The site on this YCII-related domain-containing protein from Streptomyces poses a mixed chemical problem. A helical surface presents nonpolar side chains among charged ones, beside a strand with exposed backbone and a loop rich in aspartate. The binder is a nanobody, numbered sequentially along its chain, as is the target. All structures are computed, and every change in binding is a model's prediction rather than a measurement.

Target sequence: MYLVHLRLLPHPEGEQLPASTAALLTQGRDADADRIEHVSLHADAQPCPVVGVYVQAANLERAEAAAERAWTRAVVAHPPLAQWKLLSAEVPLLRPDLDE

Starting nanobody, the initial running best: QVQLVESGGGSVQAGGSLRLSCAASGSISSIYAMGWFRQAPGKEREGVAALMTSDGDTYYANSVKGRFTVSLDNAKNTVYLQMNSLKPEDTALYYCAAFERRGRRRGNIDLAIYWGQGTQVTVSA

Modelled complex:
């Protein structure tokens, strides 16, 4: 299980990330080899909103790719999400003694 | 830039069928999805059906599942919407959309959406 952070630019007009974003990110899992198990929204995170995506995947690279694909599917399902530009889809900074 | 050319709209009686087409041209190598949205008078634009170009994964609104089919002709970069068993509540302006992923790796990714001009679908009782 990997935690991937989607870091977003704030909405240009200051709108808050919709709560429905979590549900949009978990849709379409039936066909996915890498499964999204849980999504946490951190709309008030500083300096930018963060979405935590918990992915069951074979490795870090696959987990990050799956989280990015989930964001791109969410934008297709709800185009207003495109106003939060995606800065990165990365497993957060890890200490050398952490394996996830 | 991406240009979208829509066709296939028109009027039909309830229970009838229409097929919408949308051809994409221009800088299309970074398009990752294409789909259809609609807007009825006095309502917000809503998603109808979409297709991810990389793996063919599809999305359908609950109101159209079983009646509408989205498909892609990769050779023509054309997305289709086959609309069967049409109902008066399907009456709307139908828009083609193309979804572009800018950026080539992790880090700064920009998603852009291109919209067609729309094609009218009118379903009479």
């Amino acid at each position: 299980m990997y935690l991937v952070h989607l870091r977003l630019l704030p909405h240009p007009e200051g709108e808050q990330l919709p709560a429905s974003t979590a549900a949009l990110l978990t849709q379409g899992r039936d066909a996915d080899a890498d499964r999204i198990e849980h999504v946490s929204l951190h709309a008030d995170a500083q300096p930018c909103p963060v979405v935590g995506v918990y992915v069951q995947a074979a490795n870090l690279e696959r987990a990050e790719a799956a989280a990015e694909r989930a964001w791109t599917r969410a934008v297709v399902a709800h185009p207003p999400l495109a106003q939060w530009k995606l800065l990165s889809a990365e497993v957060p900074l890890l200490r050398p003694d952490l394996d996830e | 830039q991406v240009q979208l050319v829509e066709s296939g709209g028109g009027s039909v009686q309830a229970g009838g069928s229409l097929r919408l087409s949308c051809a994409a041209s221009g800088s299309i190598s970074s398009i990752y999805a294409m789909g259809w949205f609609r807007q009825a008078p006095g309502k917000e634009r809503e998603g109808v059906a979409a297709l991810m170009t990389s793996d063919g994964d599809t999305y359908y609104a609950n109101s159209v599942k079983g009646r509408f089919t989205v498909s892609l002709d990769n050779a023509k970069n054309t997305v289709y919407l086959q609309m069967n068993s049409l109902k008066p509540e399907d009456t709307a302006l139908y828009y083609c959309a193309a979804f572009e992923r800018r950026g080539r790796r992790r880090g700064n990714i920009d998603l852009a959406i291109y919209w067609g001009q729309g094609t009218q679908v009118t379903v009479s009782a």

## Candidate 1

Tyr32→Ser replaces a CDR1 ring that packs on target Thr72 and Val76 and hydrogen-bonds to the Thr72 backbone. For predicted binding, the swap is highly detrimental. No reliable pose emerges, suggesting that the starting design leans on the ring's contacts.

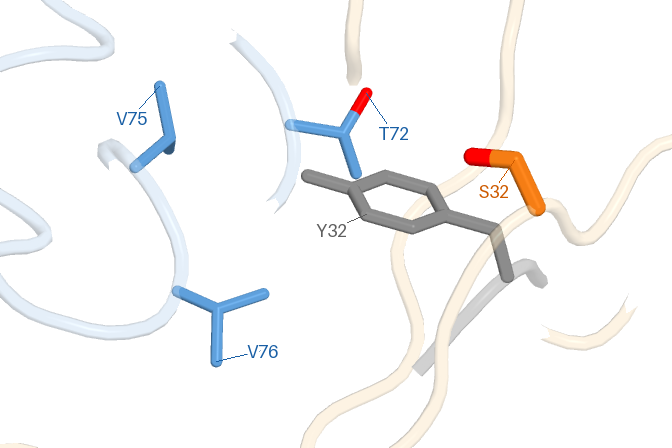
Tyr32→Ser near target Thr72, Val75 and Val76, with the old side chain gray, the new one orange and the target blue. Each close-up shows one of several predicted models, with close polar atoms joined by dashes; the text counts only contacts that most of the models share.

## Candidate 2

Tyr32→Asp comes with Asp57→Met, at a CDR2 residue grazing target Arg73, and Phe99→Asp, at a CDR3 ring covering target Val75, Val76 and Pro79. This form is predicted to grip far less tightly. The model cannot place it with confidence. Charge against a nonpolar patch is plausibly costly, though no swap is isolated.

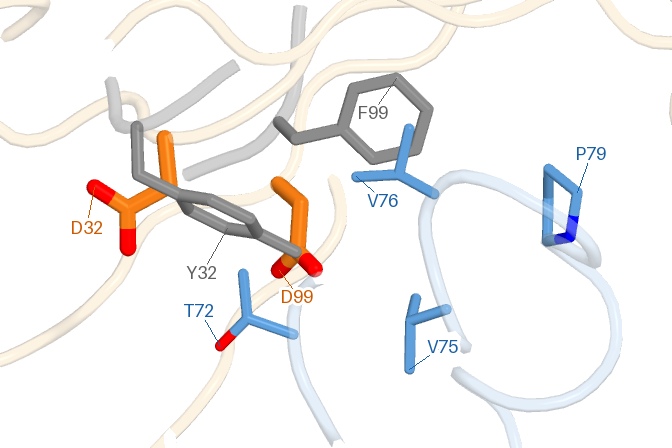
Phe99→Asp and Tyr32→Asp near target Thr72, Val75, Val76 and Pro79.

## Candidate 3

Tyr32→Thr again removes the ring from target Thr72 and Val76. Predicted affinity falls sharply. The pose is uncertain; threonine, like serine, probably lacks the reach to stand in for tyrosine.

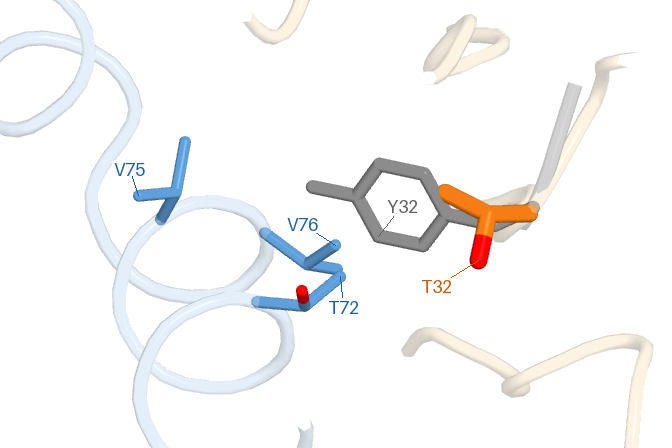
Tyr32→Thr near target Thr72, Val75 and Val76.

## Candidate 4

Asn108→Ser alters a CDR3 residue whose backbone hydrogen-bonds to that of target Leu87. The computed verdict is essentially no change, and the running best stands. Ser108 packs on Leu87 instead, apparently an even trade.

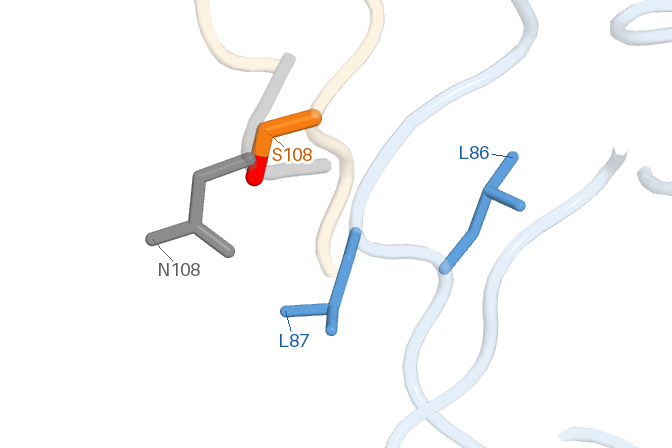
Asn108→Ser beside target Leu86 and Leu87.

## Candidate 5

Asn108→His changes the same partner of the target Leu87 backbone. For predicted binding, the swap is beneficial, and it enters the running best. His108 packs on target Leu9, Lys85 and Leu87. Binder Arg104 gains a hydrogen bond to the Leu87 backbone, while binder Ile109 loses contact with target Glu68. The compact ring and this local adjustment may both contribute.

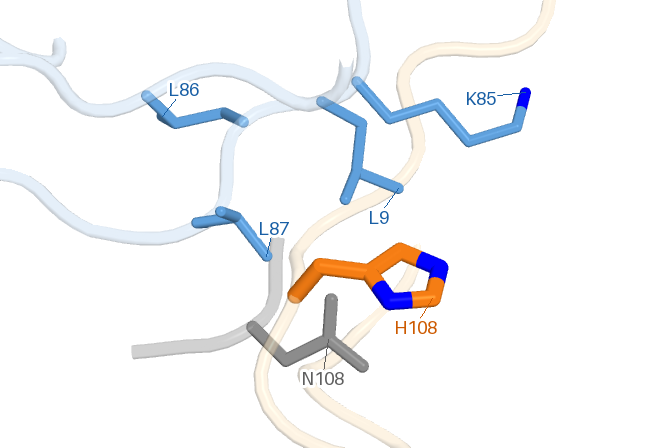
Asn108→His among target Leu9, Lys85, Leu86 and Leu87.

## Candidate 6

Ile113→Phe enlarges a CDR3 side chain resting on target Pro79 and Ala82. This form is predicted to grip less tightly. Phe113 keeps both contacts, but binder Trp115 leaves Pro79, which suggests crowding by the ring.

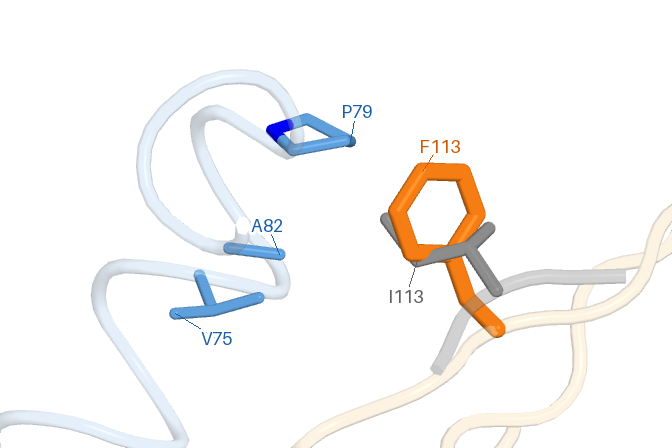
Ile113→Phe near target Val75, Pro79 and Ala82.

## Candidate 7

Tyr32→Glu removes the ring from target Thr72 and Val76, while Asp55→Arg and Gly103→Ser alter residues without stable target contacts. Predicted affinity rises, and all three swaps join the running best.

Arg55 forms a salt bridge with target Asp32 and packs on target Arg69 despite their like charges. Glu32 and Ser103 make no lasting contact. Binder Met52, Tyr59 and Gly107 gain contacts with target Thr72, Ala77 and Glu68, respectively, while the binder's Arg104–Leu87, His108–Leu9 and Asp57–Arg29 contacts with the target lapse. The new interactions may offset the lost tyrosine, but no single swap can be credited.

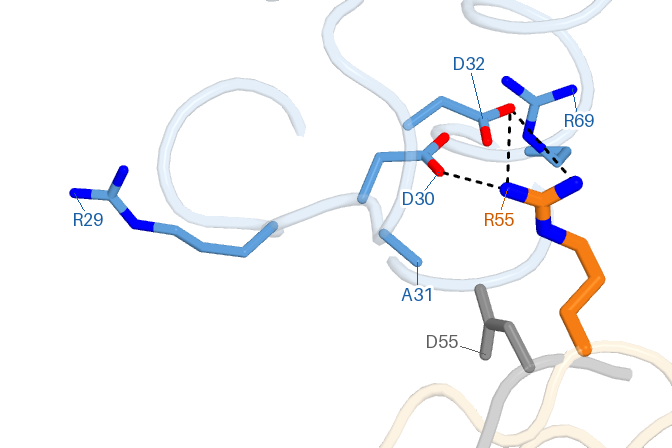
Asp55→Arg near target Arg29, Asp30, Ala31, Asp32 and Arg69.

## Candidate 8

Phe99→Met replaces the ring over target Val75, Val76 and Pro79. The computed verdict is severe impairment. Met99 reaches only the valines, and binder Ala33 loses Val76. A flexible chain seems to cover this patch less well than a broad, rigid ring.

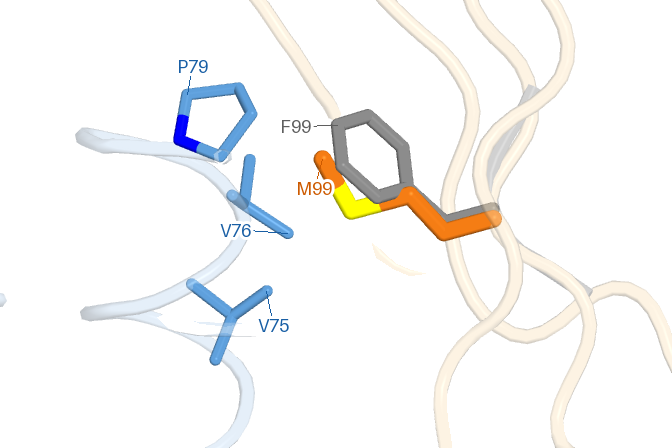
Phe99→Met against target Val75, Val76 and Pro79.

## Candidate 9

Ile113→Phe returns on the updated running best, at the contact with target Pro79 and Ala82. For predicted binding, it is highly detrimental. Phe113 retains only Pro79, and new CDR2 contacts with target Gln27, Arg29 and Arg69 do not compensate. The ring again appears to fit poorly.

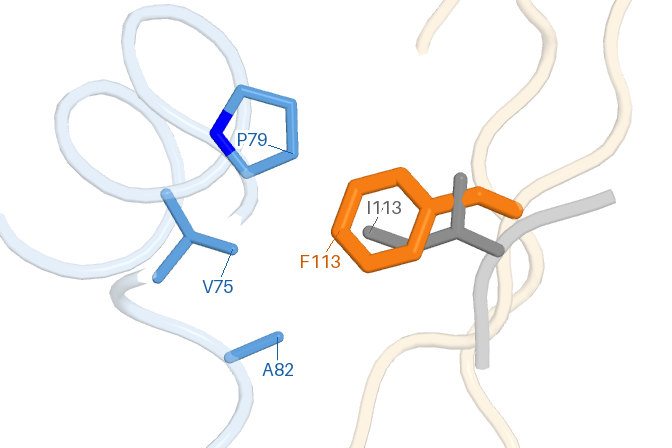
Ile113→Phe beside target Val75, Pro79 and Ala82.

## Candidate 10

Ala50→Gly trims a residue skimming target Val76. Ile109→Trp enlarges one packed on target Glu68, Trp71 and Leu86, and Asp110→Leu replaces the salt-bridge partner of target Lys85. This form is predicted to grip far more weakly.

Trp109 keeps its contacts and adds a hydrogen bond to Glu68, while Leu110 only packs on Lys85. Binder Ala33 loses Val76 and Gly107 loses Glu68. The missing charge pair and added bulk are both possible causes.

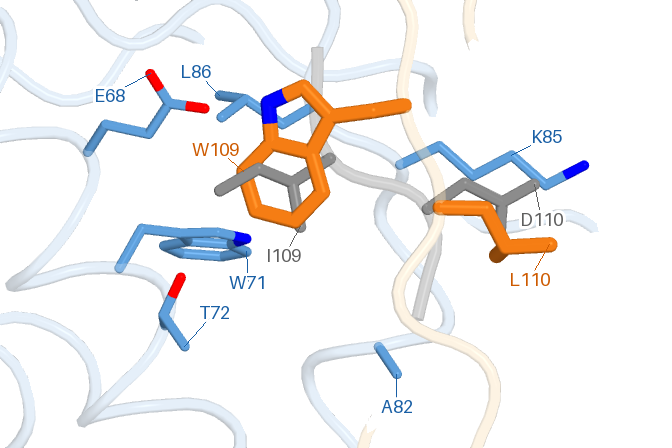
Ile109→Trp and Asp110→Leu near target Glu68, Trp71, Lys85 and Leu86.

## Candidate 11

His108→Leu changes a residue that now packs only on target Leu87. Predicted affinity stays about the same, and histidine is retained. Leu108 makes the same contact, so aromaticity seems unnecessary here.

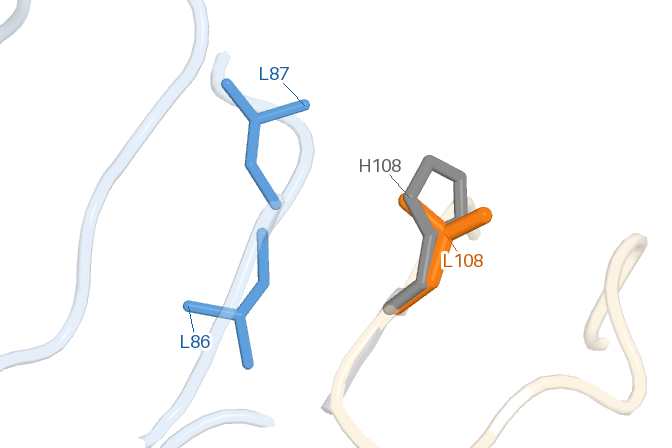
His108→Leu beside target Leu86 and Leu87.

## Candidate 12

Tyr59→Gln replaces a CDR2 ring lying against target Ala77. The computed verdict is improvement, and the swap joins the running best. Gln59 hydrogen-bonds to the backbone of target Arg73, while binder Met52 loses target Thr72. The directed polar bond may be worth more than the packing it replaces.

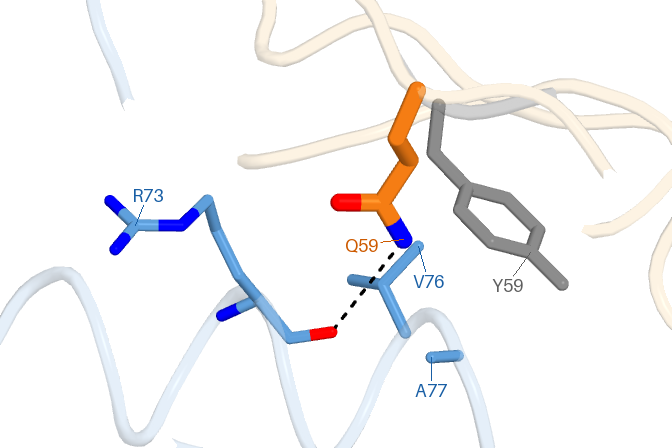
Tyr59→Gln near target Arg73, Val76 and Ala77.

## Candidate 13

Asp110→Glu lengthens the acid paired with target Lys85. For predicted binding, the swap is detrimental. The salt bridge survives, but binder Gly107 loses its hydrogen bonds to target Glu68 and Ser88, and binder Ile109 leaves target Trp71. The extra methylene probably displaces the loop.

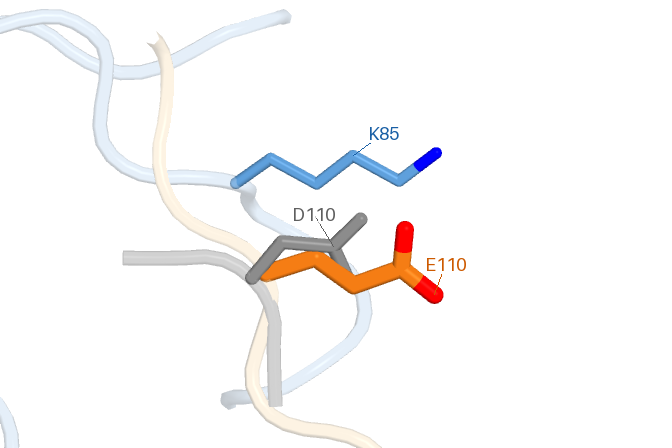
Asp110→Glu opposite target Lys85.

## Candidate 14

Ala33→Pro alters a small CDR1 residue packed on target Val76. This form is predicted to grip much less tightly. No dependable pose remains to explain why, though proline may distort the backbone by restricting its angles and removing its amide hydrogen.

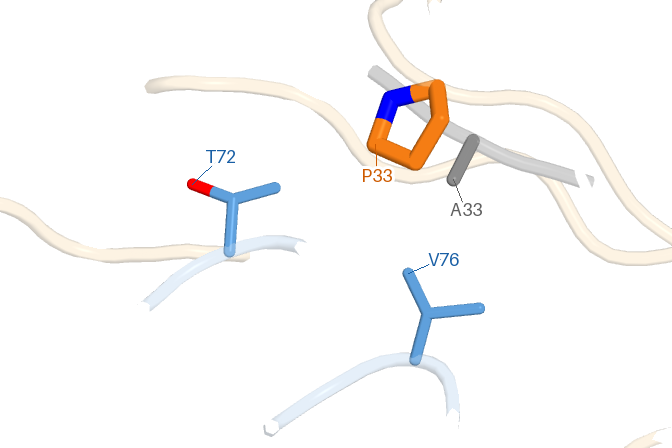
Ala33→Pro near target Thr72 and Val76.

## Candidate 15

Met52→Gln changes a contact with target Arg73 and Val76, Phe99→Met removes the ring over target Val75, Val76 and Pro79, and Arg101→Asn replaces a salt-bridge partner of target Glu68. Predicted affinity drops steeply. The model finds no convincing pose. Phe99→Met is costly alone, so the other swaps cannot be judged.

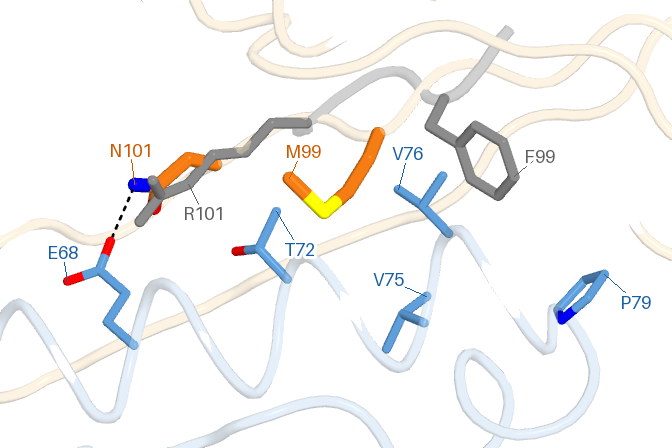
Phe99→Met and Arg101→Asn near target Glu68, Thr72, Val75, Val76 and Pro79.

## Candidate 16

His108→Tyr sets a larger ring at the contact with target Leu87. The computed verdict is impairment. Tyr108 packs on target Leu9 and Lys85 as well as Leu87, so the contacts do not explain the decline.

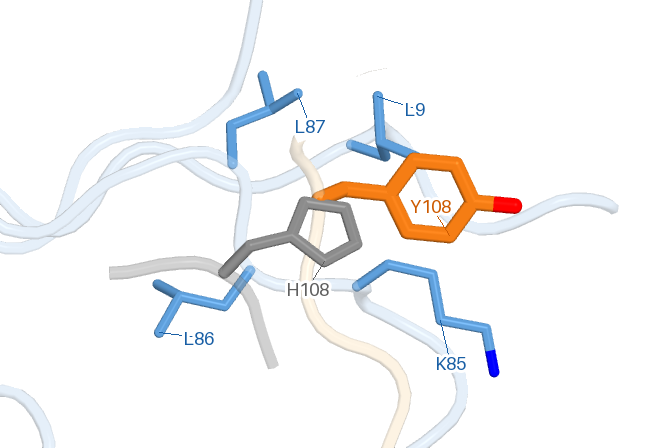
His108→Tyr among target Leu9, Lys85, Leu86 and Leu87.

## Candidate 17

Asp57→Ser removes an acid beside target Asp30. Gly107→Arg alters a residue whose backbone bonds to target Glu68 and Ser88, and Asp110→Tyr replaces the partner of target Lys85. For predicted binding, the combination is highly detrimental.

The nanobody docks differently: Arg107 bonds to target Gln56 but sits near the like charge of target Arg35, Tyr110 brushes target Met1, and Ser57 has no stable contact. Losing both CDR3 anchors may explain the move.

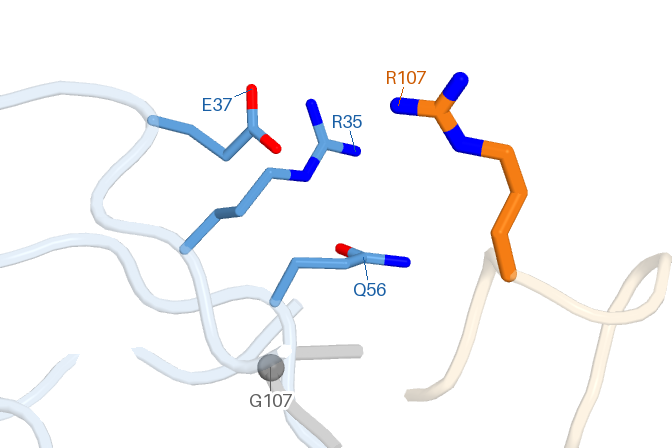
Gly107→Arg near target Arg35, Glu37 and Gln56, with the old binder laid onto the new pose.

## Candidate 18

Gly107→Ala, Ile109→Leu and Asp110→Gly alter the stretch that holds target Glu68, Trp71, Lys85, Leu86 and Ser88. This form is predicted to grip far less tightly.

The pose shifts, leaving Ala107 unengaged, Leu109 on target Tyr54 and Gly110 bonded to the target Met1 backbone. Binder Ala33 and Met52 lose target Val76, and binder Arg55 loses target Asp32. Together the swaps probably disturb the loop shape that matches the strand.

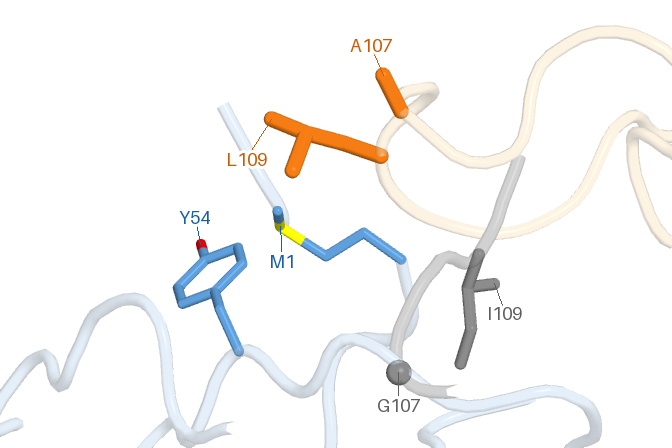
Ile109→Leu and Gly107→Ala near target Met1 and Tyr54, with the old binder laid onto the new pose.

## Candidate 19

Ile109→Arg puts charge into a residue that packs on target Glu68, Trp71 and Leu86 and pairs with the Leu86 backbone. Predicted affinity falls sharply. Arg109 keeps the backbone bond and forms a salt bridge with Glu68, but loses Trp71. Binder Gly107 loses both hydrogen bonds, and binder Ala33 leaves target Val76. The added charge pair apparently cannot replace a snug nonpolar fit.

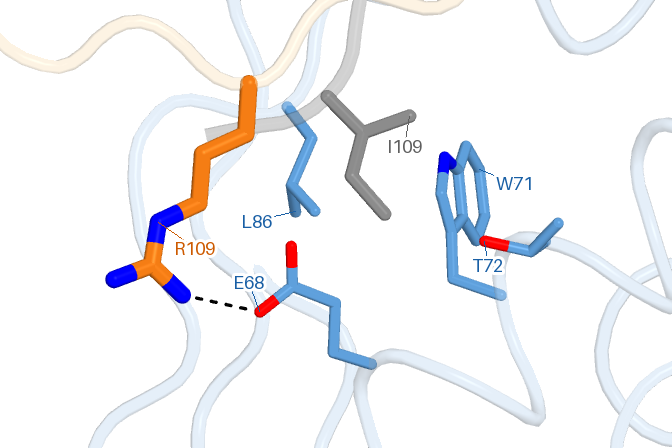
Ile109→Arg among target Glu68, Trp71, Thr72 and Leu86.

## What the predictions favor

The overall best is candidate 12, carrying Tyr32→Glu, Asp55→Arg, Tyr59→Gln, Gly103→Ser and Asn108→His. Its interface is modelled with confidence, and its predicted binding is far better than that of the starting nanobody.

Final sequence: QVQLVESGGGSVQAGGSLRLSCAASGSISSIEAMGWFRQAPGKEREGVAALMTSRGDTQYANSVKGRFTVSLDNAKNTVYLQMNSLKPEDTALYYCAAFERRSRRRGHIDLAIYWGQGTQVTVSA

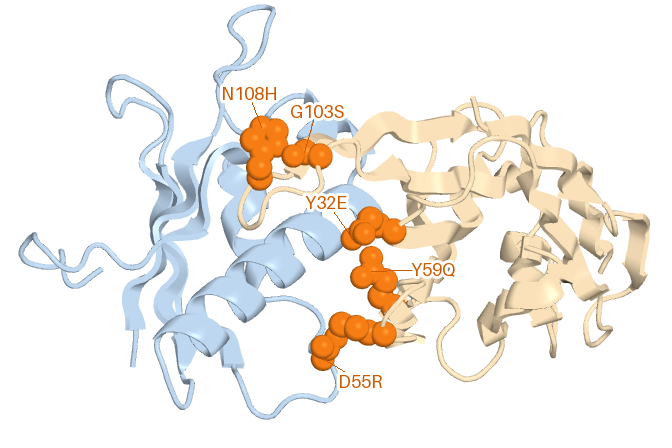
The final complex, with the target pale blue, the binder pale orange and side chains that differ from the start as orange spheres.

The predictions favor close nonpolar cover of target Val75, Val76, Pro79 and Ala82: an aromatic ring at binder position 99, alanine at 33 and a compact branched chain at 113, supported by binder Phe37, Met52, Leu111 and Trp115. Along the target strand, they favor binder Gly107 and Ile109 pairing with the backbone, Ile109 also reaching target Trp71, and the short acid Asp110 facing target Lys85. Binder position 108 accepts histidine or leucine.

At the edges, the best design uses binder Gln59 to bond to the target Arg73 backbone, binder Arg101 to pair with target Glu68, and binder Arg55 to pair with target Asp30 and Asp32, though neither arginine is tested alone. Binder Tyr32 appears important at the start but is dispensable in the company of other swaps.

The predictions disfavor methionine at binder position 99, proline at 33, tyrosine at 108, arginine at 109, a longer acid at 110 and phenylalanine at 113. Against this target, an added contact is a poor trade when it unsettles the packing and backbone bonds around it.